# Fitting a nanobody to excinuclease ABC subunit C

How does a binder cover a surface where oily side chains sit right beside charged ones? The first kind favors burial, while the second needs water or a polar partner. That is the problem at this site on bacterial excinuclease ABC subunit C, a DNA repair protein, possibly represented here by a single domain.

Target sequence: MNPVRDNQFYYVYVLRSQKNKIWYTGFTIDLRKRFKEHNNNKIGWTKNRGPFELIYYEACKDIADAKLREKYLKSGMGKRYLKNRLKRFLSLTG

Starting nanobody: EVQLVESGGGVVQPGGSLRLSCVASRITVSTESMAWYRQTPGNQRDWLATILFDGDQFYADSVKGRFTVSRDNAKNTVYLQMNSLRPEDTALYYCRDFFGSYWGQGTLVTVSS

Predicted structure:
Amino acid sequence: MNPVRDNQFYYVYVLRSQKNKIWYTGFTIDLRKRFKEHNNNKIGWTKNRGPFELIYYEACKDIADAKLREKYLKSGMGKRYLKNRLKRFLSLTG
Amino acid sequence: EVQLVESGGGVVQPGGSLRLSCVASRITVSTESMAWYRQTPGNQRDWLATILFDGDQFYADSVKGRFTVSRDNAKNTVYLQMNSLRPEDTALYYCRDFFGSYWGQGTLVTVSS
Repeated sequence: MNPVRDNQFYYVYVLRSQKNKIWYTGFTIDLRKRFKEHNNNKIGWTKNRGPFELIYYEACKDIADAKLREKYLKSGMGKRYLKNRLKRFLSLTG
Repeated sequence: EVQLVESGGGVVQPGGSLRLSCVASRITVSTESMAWYRQTPGNQRDWLATILFDGDQFYADSVKGRFTVSRDNAKNTVYLQMNSLRPEDTALYYCRDFFGSYWGQGTLVTVSS
């Protein structure tokens, strides 16, 4: 394998519903595609809870690192961490 | 870099109408999900309306039936048609794309007799 040609990033992302302000945390290899899928009301939990705004994402090059991060950001501790990290954005928009 | 320029604000009497415009550069509104927000002094920016990339529209309860979001892809512009305006609609109005992080400078709407 040629590591120089491997530009694949793995994304952990957070969406916020404008209807009820609830957060959704997920994992994807294609952030824009997954964002459109959530807003098309085609994906499970997010169905009929749109529209969604993308409020945060992280990218890394190892899938296991991304999956562990997703698990953390879904936890209560991870949500508290993000609320503090995004405090200016959340203060502006809720 | 991306720029969003809102215009069309002004002073209007209660019950009146205004149409706001948001002209975008360096992003294509037809492939984006675009939204309108408003802000009064000392408060957060409140979401009002969204037009998704596929054309589906969503509205906050406070404006549903009175406001309409639309776009003109040839002009790369998003609109907010505001009807039946009330004094509580007085605010600075912003457009924004939902995927990215860009805000315009806003356009002021004042509803007063």

Every structure and every verdict on binding here is computed, not measured. Positions are numbered sequentially along each chain, without an antibody numbering scheme. Each mutant is made from the best design so far and compared with it.

## F to L at positions 53 and 58, F to Y at position 98

In the binder, F53 rests on target K36 and N40, and F58 on target G50 and P51. F98 lies against target Q18 and P51 through E53, and its backbone bonds to target L54. What happens when two rings become leucines and the third gains a hydroxyl?

Computed binding goes down sharply, and no reliable pose emerges. Lost aromatic surface or a poorly placed hydroxyl could be responsible, but the effects cannot be separated.

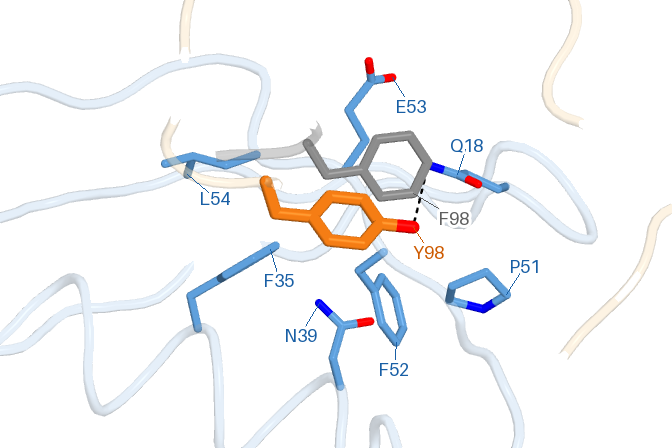
F to Y at position 98 near target Q18, P51 and E53, with the old side chain gray, the new one orange and target residues blue. Throughout, dashed lines are the polar contacts of just the one model drawn; the text follows the consensus of the predictions, so the two can differ.

## T to W at position 50

The binder's small T50, in CDR2, touches target P51. How does a large ring fare here?

It is predicted to impair binding, and the nanobody's placement becomes uncertain. Rings often stack well on proline, but this one may lack room.

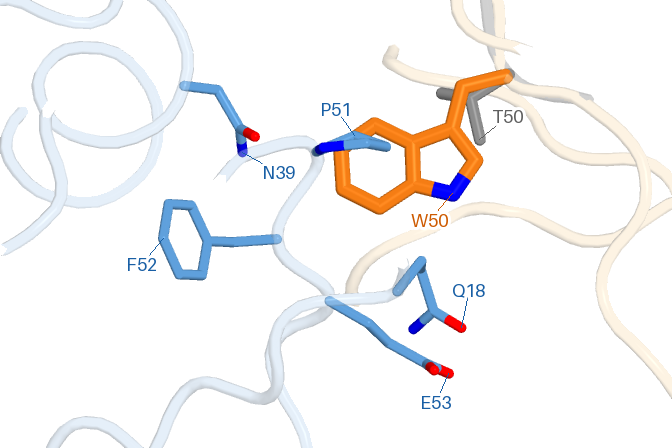
T to W at position 50, with target Q18 and P51.

## F to Y at position 58, F to L at position 98, G to Y at position 100

Binder F58 covers target G50 and P51, F98 spans target Q18 and P51 through E53, and G100 has no steady partner. What does redistributing the rings do?

The modelled interaction gets much stronger, making this the best design so far. Y58 keeps P51 and hydrogen-bonds to target N41. L98 retains Q18, E53 and the backbone bond to L54, while Y100 only grazes target R32. Elsewhere, the backbone of binder T31 gains hydrogen bonds to target R32 and K36, and binder W47 gains one to Q18. The nanobody may be seating better overall, though no single mutation can be credited.

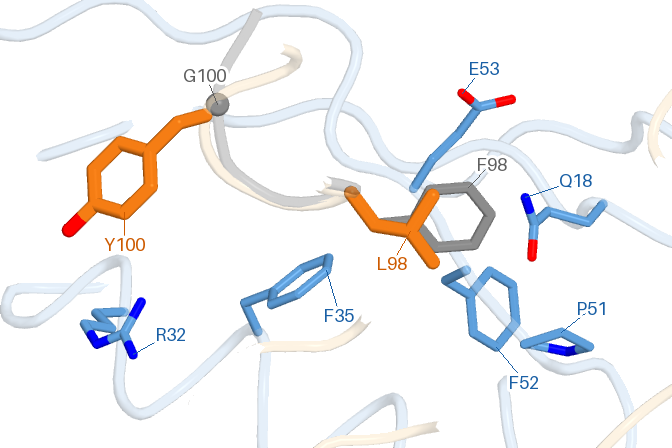
F to L at position 98 and G to Y at position 100, with target Q18, R32 and E53.

## T to S at position 31, L to D at position 52, R to P at position 96

Binder T31 bonds through its backbone to target R32 and K36, and L52 leans on target N39. R96 forms a salt bridge with target E53 and touches target F89. What follows when all three change?

The set is predicted to destabilize the complex greatly, and the pose shifts. S31 only brushes K36, P96 has no stable contact, and binder Y37 and Q44 lose hydrogen bonds. New salt bridges, from binder D52 to target K42 and binder E32 to K36, apparently cannot compensate.

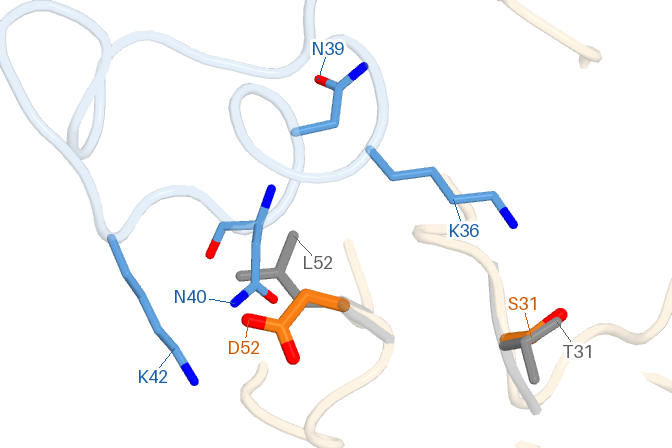
L to D at position 52 and T to S at position 31, with target K36, N39 and K42.

## S to A at position 33, F to W at position 53

Binder S33 hardly reaches target F35, and F53 now rests on target K36 alone. What comes of removing a hydroxyl and enlarging a ring?

Computed binding goes up, and both mutations carry forward. A33 packs against F35, while W53 spreads over target F35, K36, N39 and N40 and hydrogen-bonds to N40. Tryptophan's broad face and ring NH plausibly suit this partly polar helix, though alanine may share the credit.

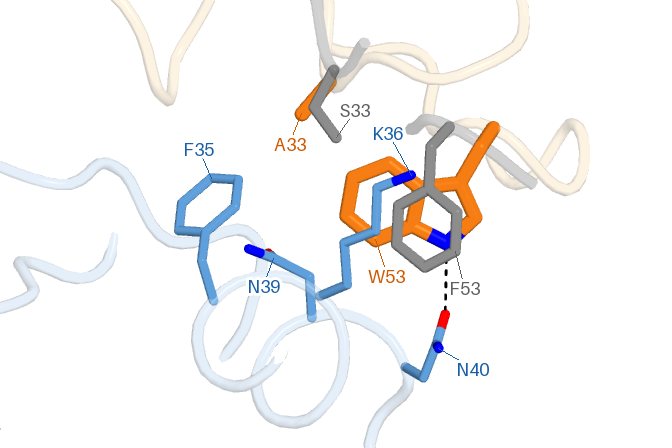
F to W at position 53 and S to A at position 33, with target F35, K36, N39 and N40.

## R to M at position 96

Binder R96 pairs with target E53 and lies against target F89. Can a long, uncharged chain stand in for it?

The swap is expected to hurt badly, and it leaves no dependable pose. Methionine could offer F89 a nonpolar surface but cannot answer the charge on E53, so the salt bridge probably matters.

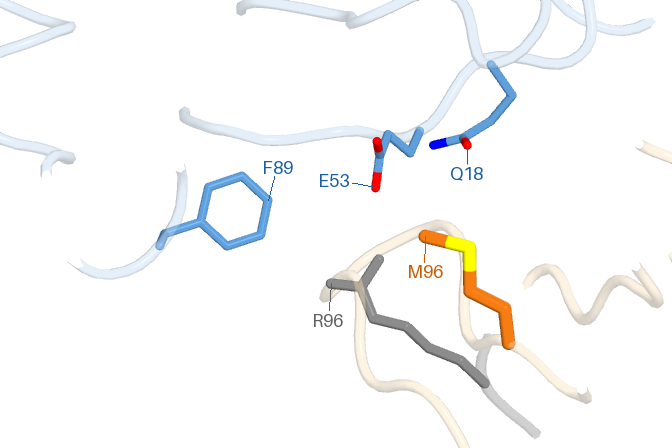
R to M at position 96, with target E53 and F89.

## A to V at position 33, F to E at position 99

Binder A33 touches target F35, and F99 nestles among target L31, R32, F35 and L54. How do a branched side chain and an acid fit these spots?

The modelled interaction gets far weaker, with no convincing pose. Although R32 offers a positive charge, glutamate would sit among three hydrophobic residues. Valine may also crowd F35.

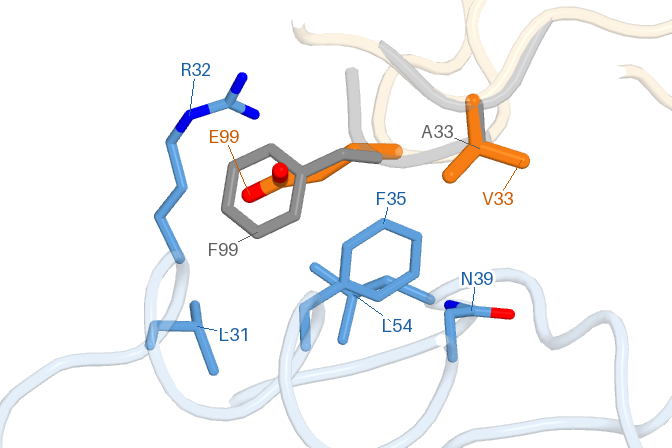
F to E at position 99 and A to V at position 33, with target L31, R32, F35 and L54.

## T to Q at position 50

By now binder T50 hydrogen-bonds to target Q18 as well as touching target P51. What does a longer polar side chain do?

It is predicted to impair binding. Q50 keeps both contacts, but binder W47 loses its bond to Q18, and binder L98 loses both Q18 and its backbone bond to target L54. As with tryptophan, extra bulk seems to be the trouble.

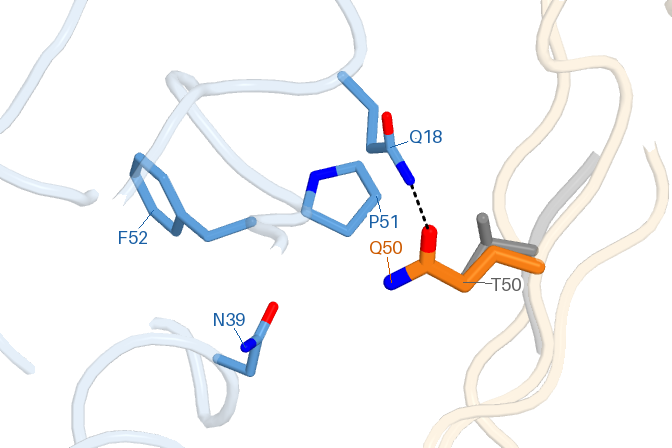
T to Q at position 50, with target Q18 and P51.

## D to T at position 54, F to W at position 99

Binder D54 skims target N40, while F99 sits among target L31, R32, F35 and L54. What is the effect of one less charge and a bigger ring?

Computed binding holds about level, so neither is kept. Both new residues meet the same partners, but binder A33 loses F35 and binder L98 loses its backbone bond. Any benefit from the larger ring may be offset nearby.

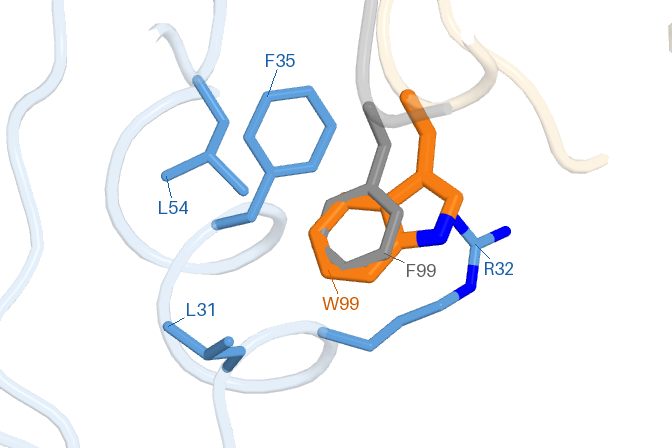
F to W at position 99, with target L31, R32, F35 and L54.

## F to L at position 99

Binder F99 touches target L31, R32, F35 and L54. Does leucine serve as well as a ring?

The modelled interaction gets weaker. L99 keeps three of those partners but no longer reaches L31, suggesting that this patch needs size as well as hydrophobicity.

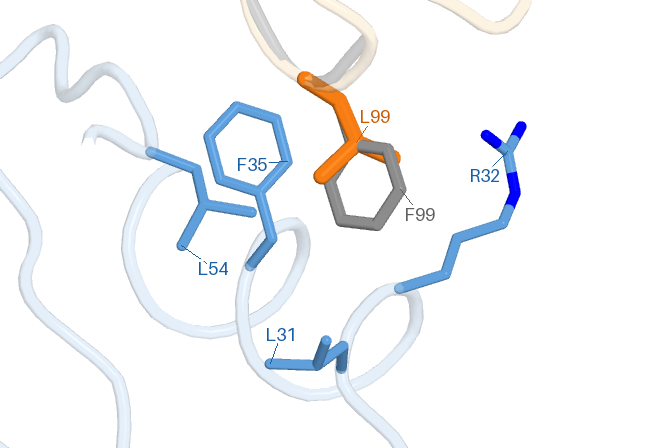
F to L at position 99, with target L31, R32, F35 and L54.

## R to L at position 96, L to V at position 98

Binder R96 engages target E53 and F89, while L98 touches target Q18 and E53 and bonds to the backbone of target L54. How do two shorter, nonpolar side chains fare?

They are predicted to destabilize the complex severely, and the pose is unresolved. Losing arginine could explain this alone, as it did with methionine, so valine's own effect is unknown.

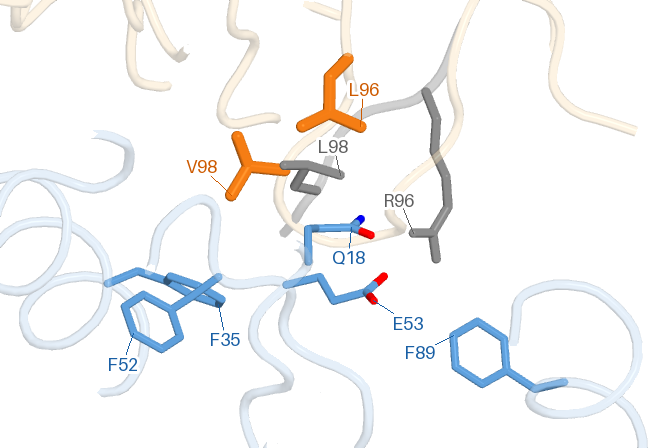
L to V at position 98 and R to L at position 96, with target Q18, E53 and F89.

## E to Q at position 32

Binder E32 makes a salt bridge with target R32. How much rides on that charge?

Predicted binding is essentially unchanged, and E32 stays. Q32 only grazes the arginine, and binder T31 and W47 each lose a hydrogen bond. Binder Y100 gains one to R32, which perhaps compensates.

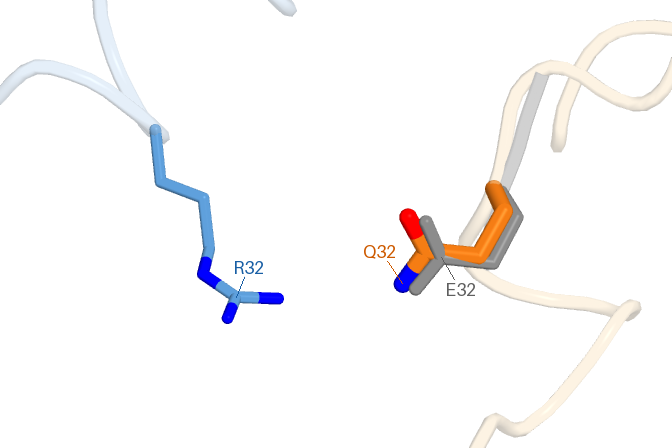
E to Q at position 32, with target R32.

## T to D at position 31, Y to S at position 58

Binder T31 bonds through its backbone to target R32 and K36, and Y58 now rests on target G50 and P51. What happens with an added acid and a ring removed?

The modelled interaction stays much the same, and neither mutation is adopted. D31 keeps the bonds, presumably because they do not use the side chain, and S58 still touches P51.

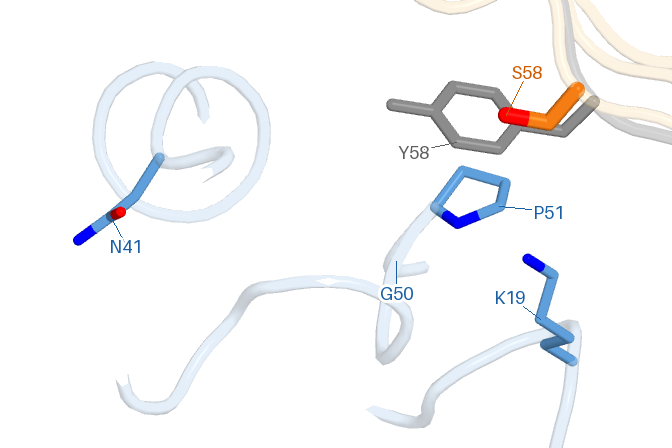
Y to S at position 58, with target G50 and P51.

## E to M at position 32, T to E at position 50

Binder E32 pairs with target R32, and T50 meets target Q18 and P51. What if the acid moves from one site to the other?

Computed binding goes down steeply, without a trustworthy pose. Since glutamine is tolerated at position 32 and larger residues fare poorly at 50, E50 is the likelier cause, though methionine may contribute.

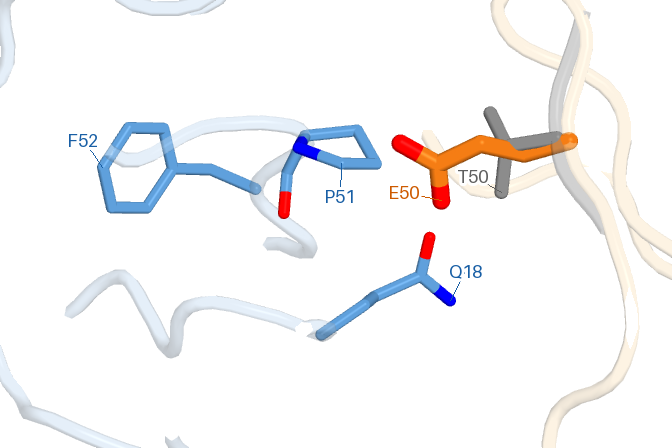
T to E at position 50, with target Q18 and P51.

## L to K at position 98

Binder L98 lies against target Q18 and E53, its backbone bonded to target L54. How does a positive charge fare beside that glutamate?

It is expected to hurt a great deal, and the complex cannot be placed reliably. Binder R96 already pairs with E53, so lysine may bring a second, partly buried charge with no partner of its own.

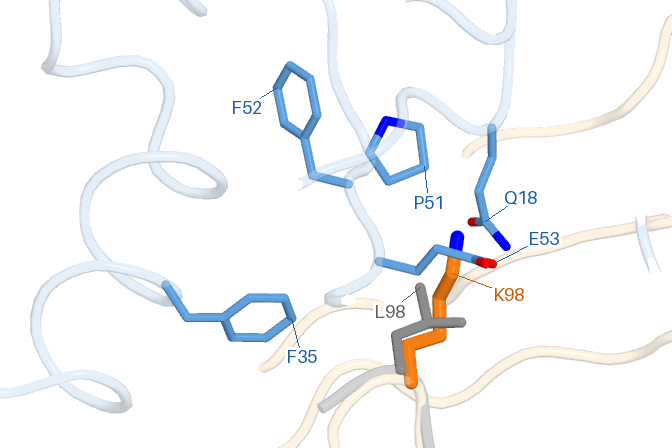
L to K at position 98, with target Q18 and E53.

## D to V at position 54

Binder D54 makes only glancing contact with target N40. Does a hydrophobic replacement matter?

The predicted complex is about as stable as before, and D54 remains. V54 is just as loosely engaged, which suggests a peripheral position.

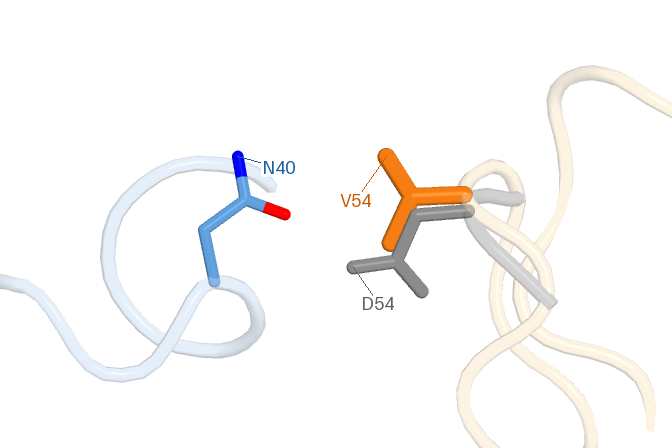
D to V at position 54, with target N40.

## T to D at position 31, D to T at position 54

The backbone of binder T31 bonds to target R32 and K36, while D54 brushes target N40. What does exchanging their side chains do?

Computed binding hardly moves, so the exchange is dropped. The contacts persist, and apparently neither depends much on side-chain identity.

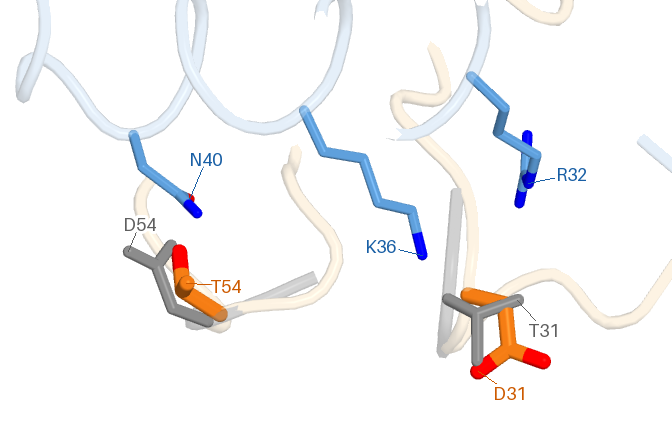
T to D at position 31 and D to T at position 54, with target R32, K36 and N40.

## S to G at position 101

Binder S101, in CDR3, has no lasting contact with the target. What does removing its side chain do?

The mutation is predicted to improve binding and joins the best design so far. G101 has no steady partner either, so contacts do not explain the gain. Glycine's backbone freedom might let the loop settle more comfortably.

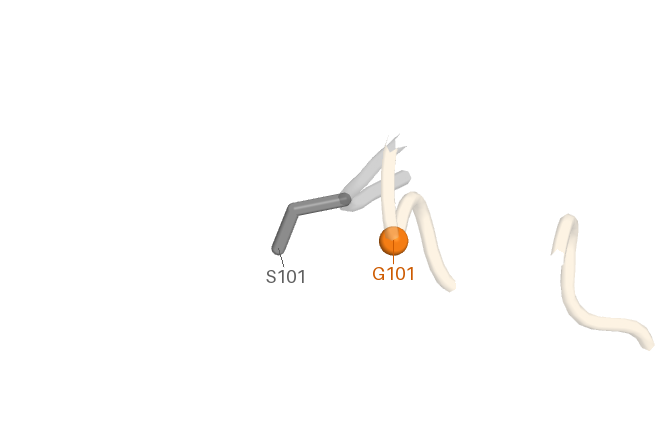
S to G at position 101, with no target residue near enough to draw.

## Y to H at position 58, Y to L at position 100

Binder Y58 rests on target P51, and Y100 just reaches target R32. What changes when both tyrosines are replaced?

The modelled interaction is about equally strong, and the tyrosines stay. H58 and L100 make the same contacts, so neither position seems to require tyrosine.

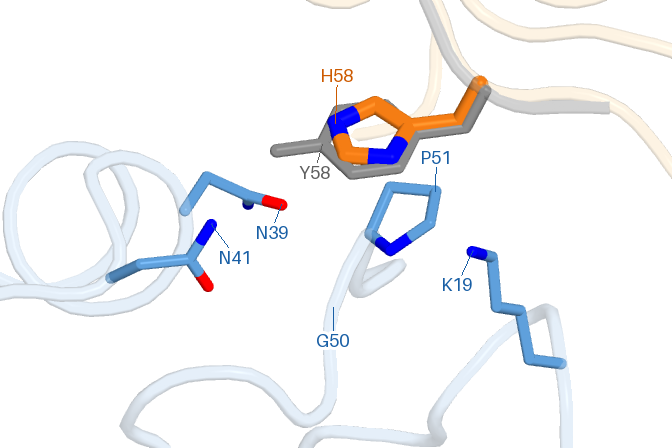
Y to H at position 58, with target G50 and P51.

## What this target wants from a binder

The best design overall carries A33, W53, Y58, L98, Y100 and G101. Its modelled interface is confident, and its predicted binding is far better than the starting nanobody's.

Final nanobody: EVQLVESGGGVVQPGGSLRLSCVASRITVSTEAMAWYRQTPGNQRDWLATILWDGDQYYADSVKGRFTVSRDNAKNTVYLQMNSLRPEDTALYYCRDLFYGYWGQGTLVTVSS

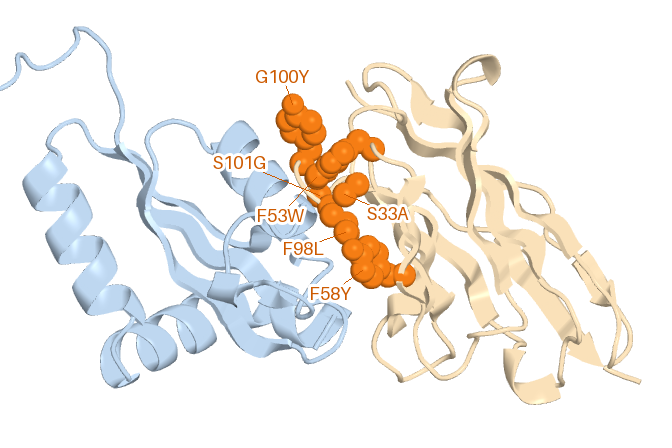
The final complex, with the target pale blue, the binder pale orange and side chains that differ from the start as orange spheres.

The predictions favor a CDR3 with arginine at 96 facing target E53, an uncharged residue such as leucine at 98, and a large aromatic at 99 against target L31, R32, F35 and L54. They also favor flexible glycine at 101, compact threonine at 50 beside target Q18 and P51, and the pairing of alanine at 33 with tryptophan at 53 along the target helix from F35 to N40.

Binder positions 31, 32, 54, 58 and 100 appear more forgiving. The framework also contributes, with Y37 and W47 bonding to target Q18, and Q44, R45 and W103 meeting target L90 through T93, although no mutant tests these residues.

The predictions argue against removing the charge at 96, enlarging 50, shrinking 99, or placing a charge at 98 and probably at 99. An oppositely charged neighbor on the target is not reason enough to put a charge where a hydrophobic side chain already fits.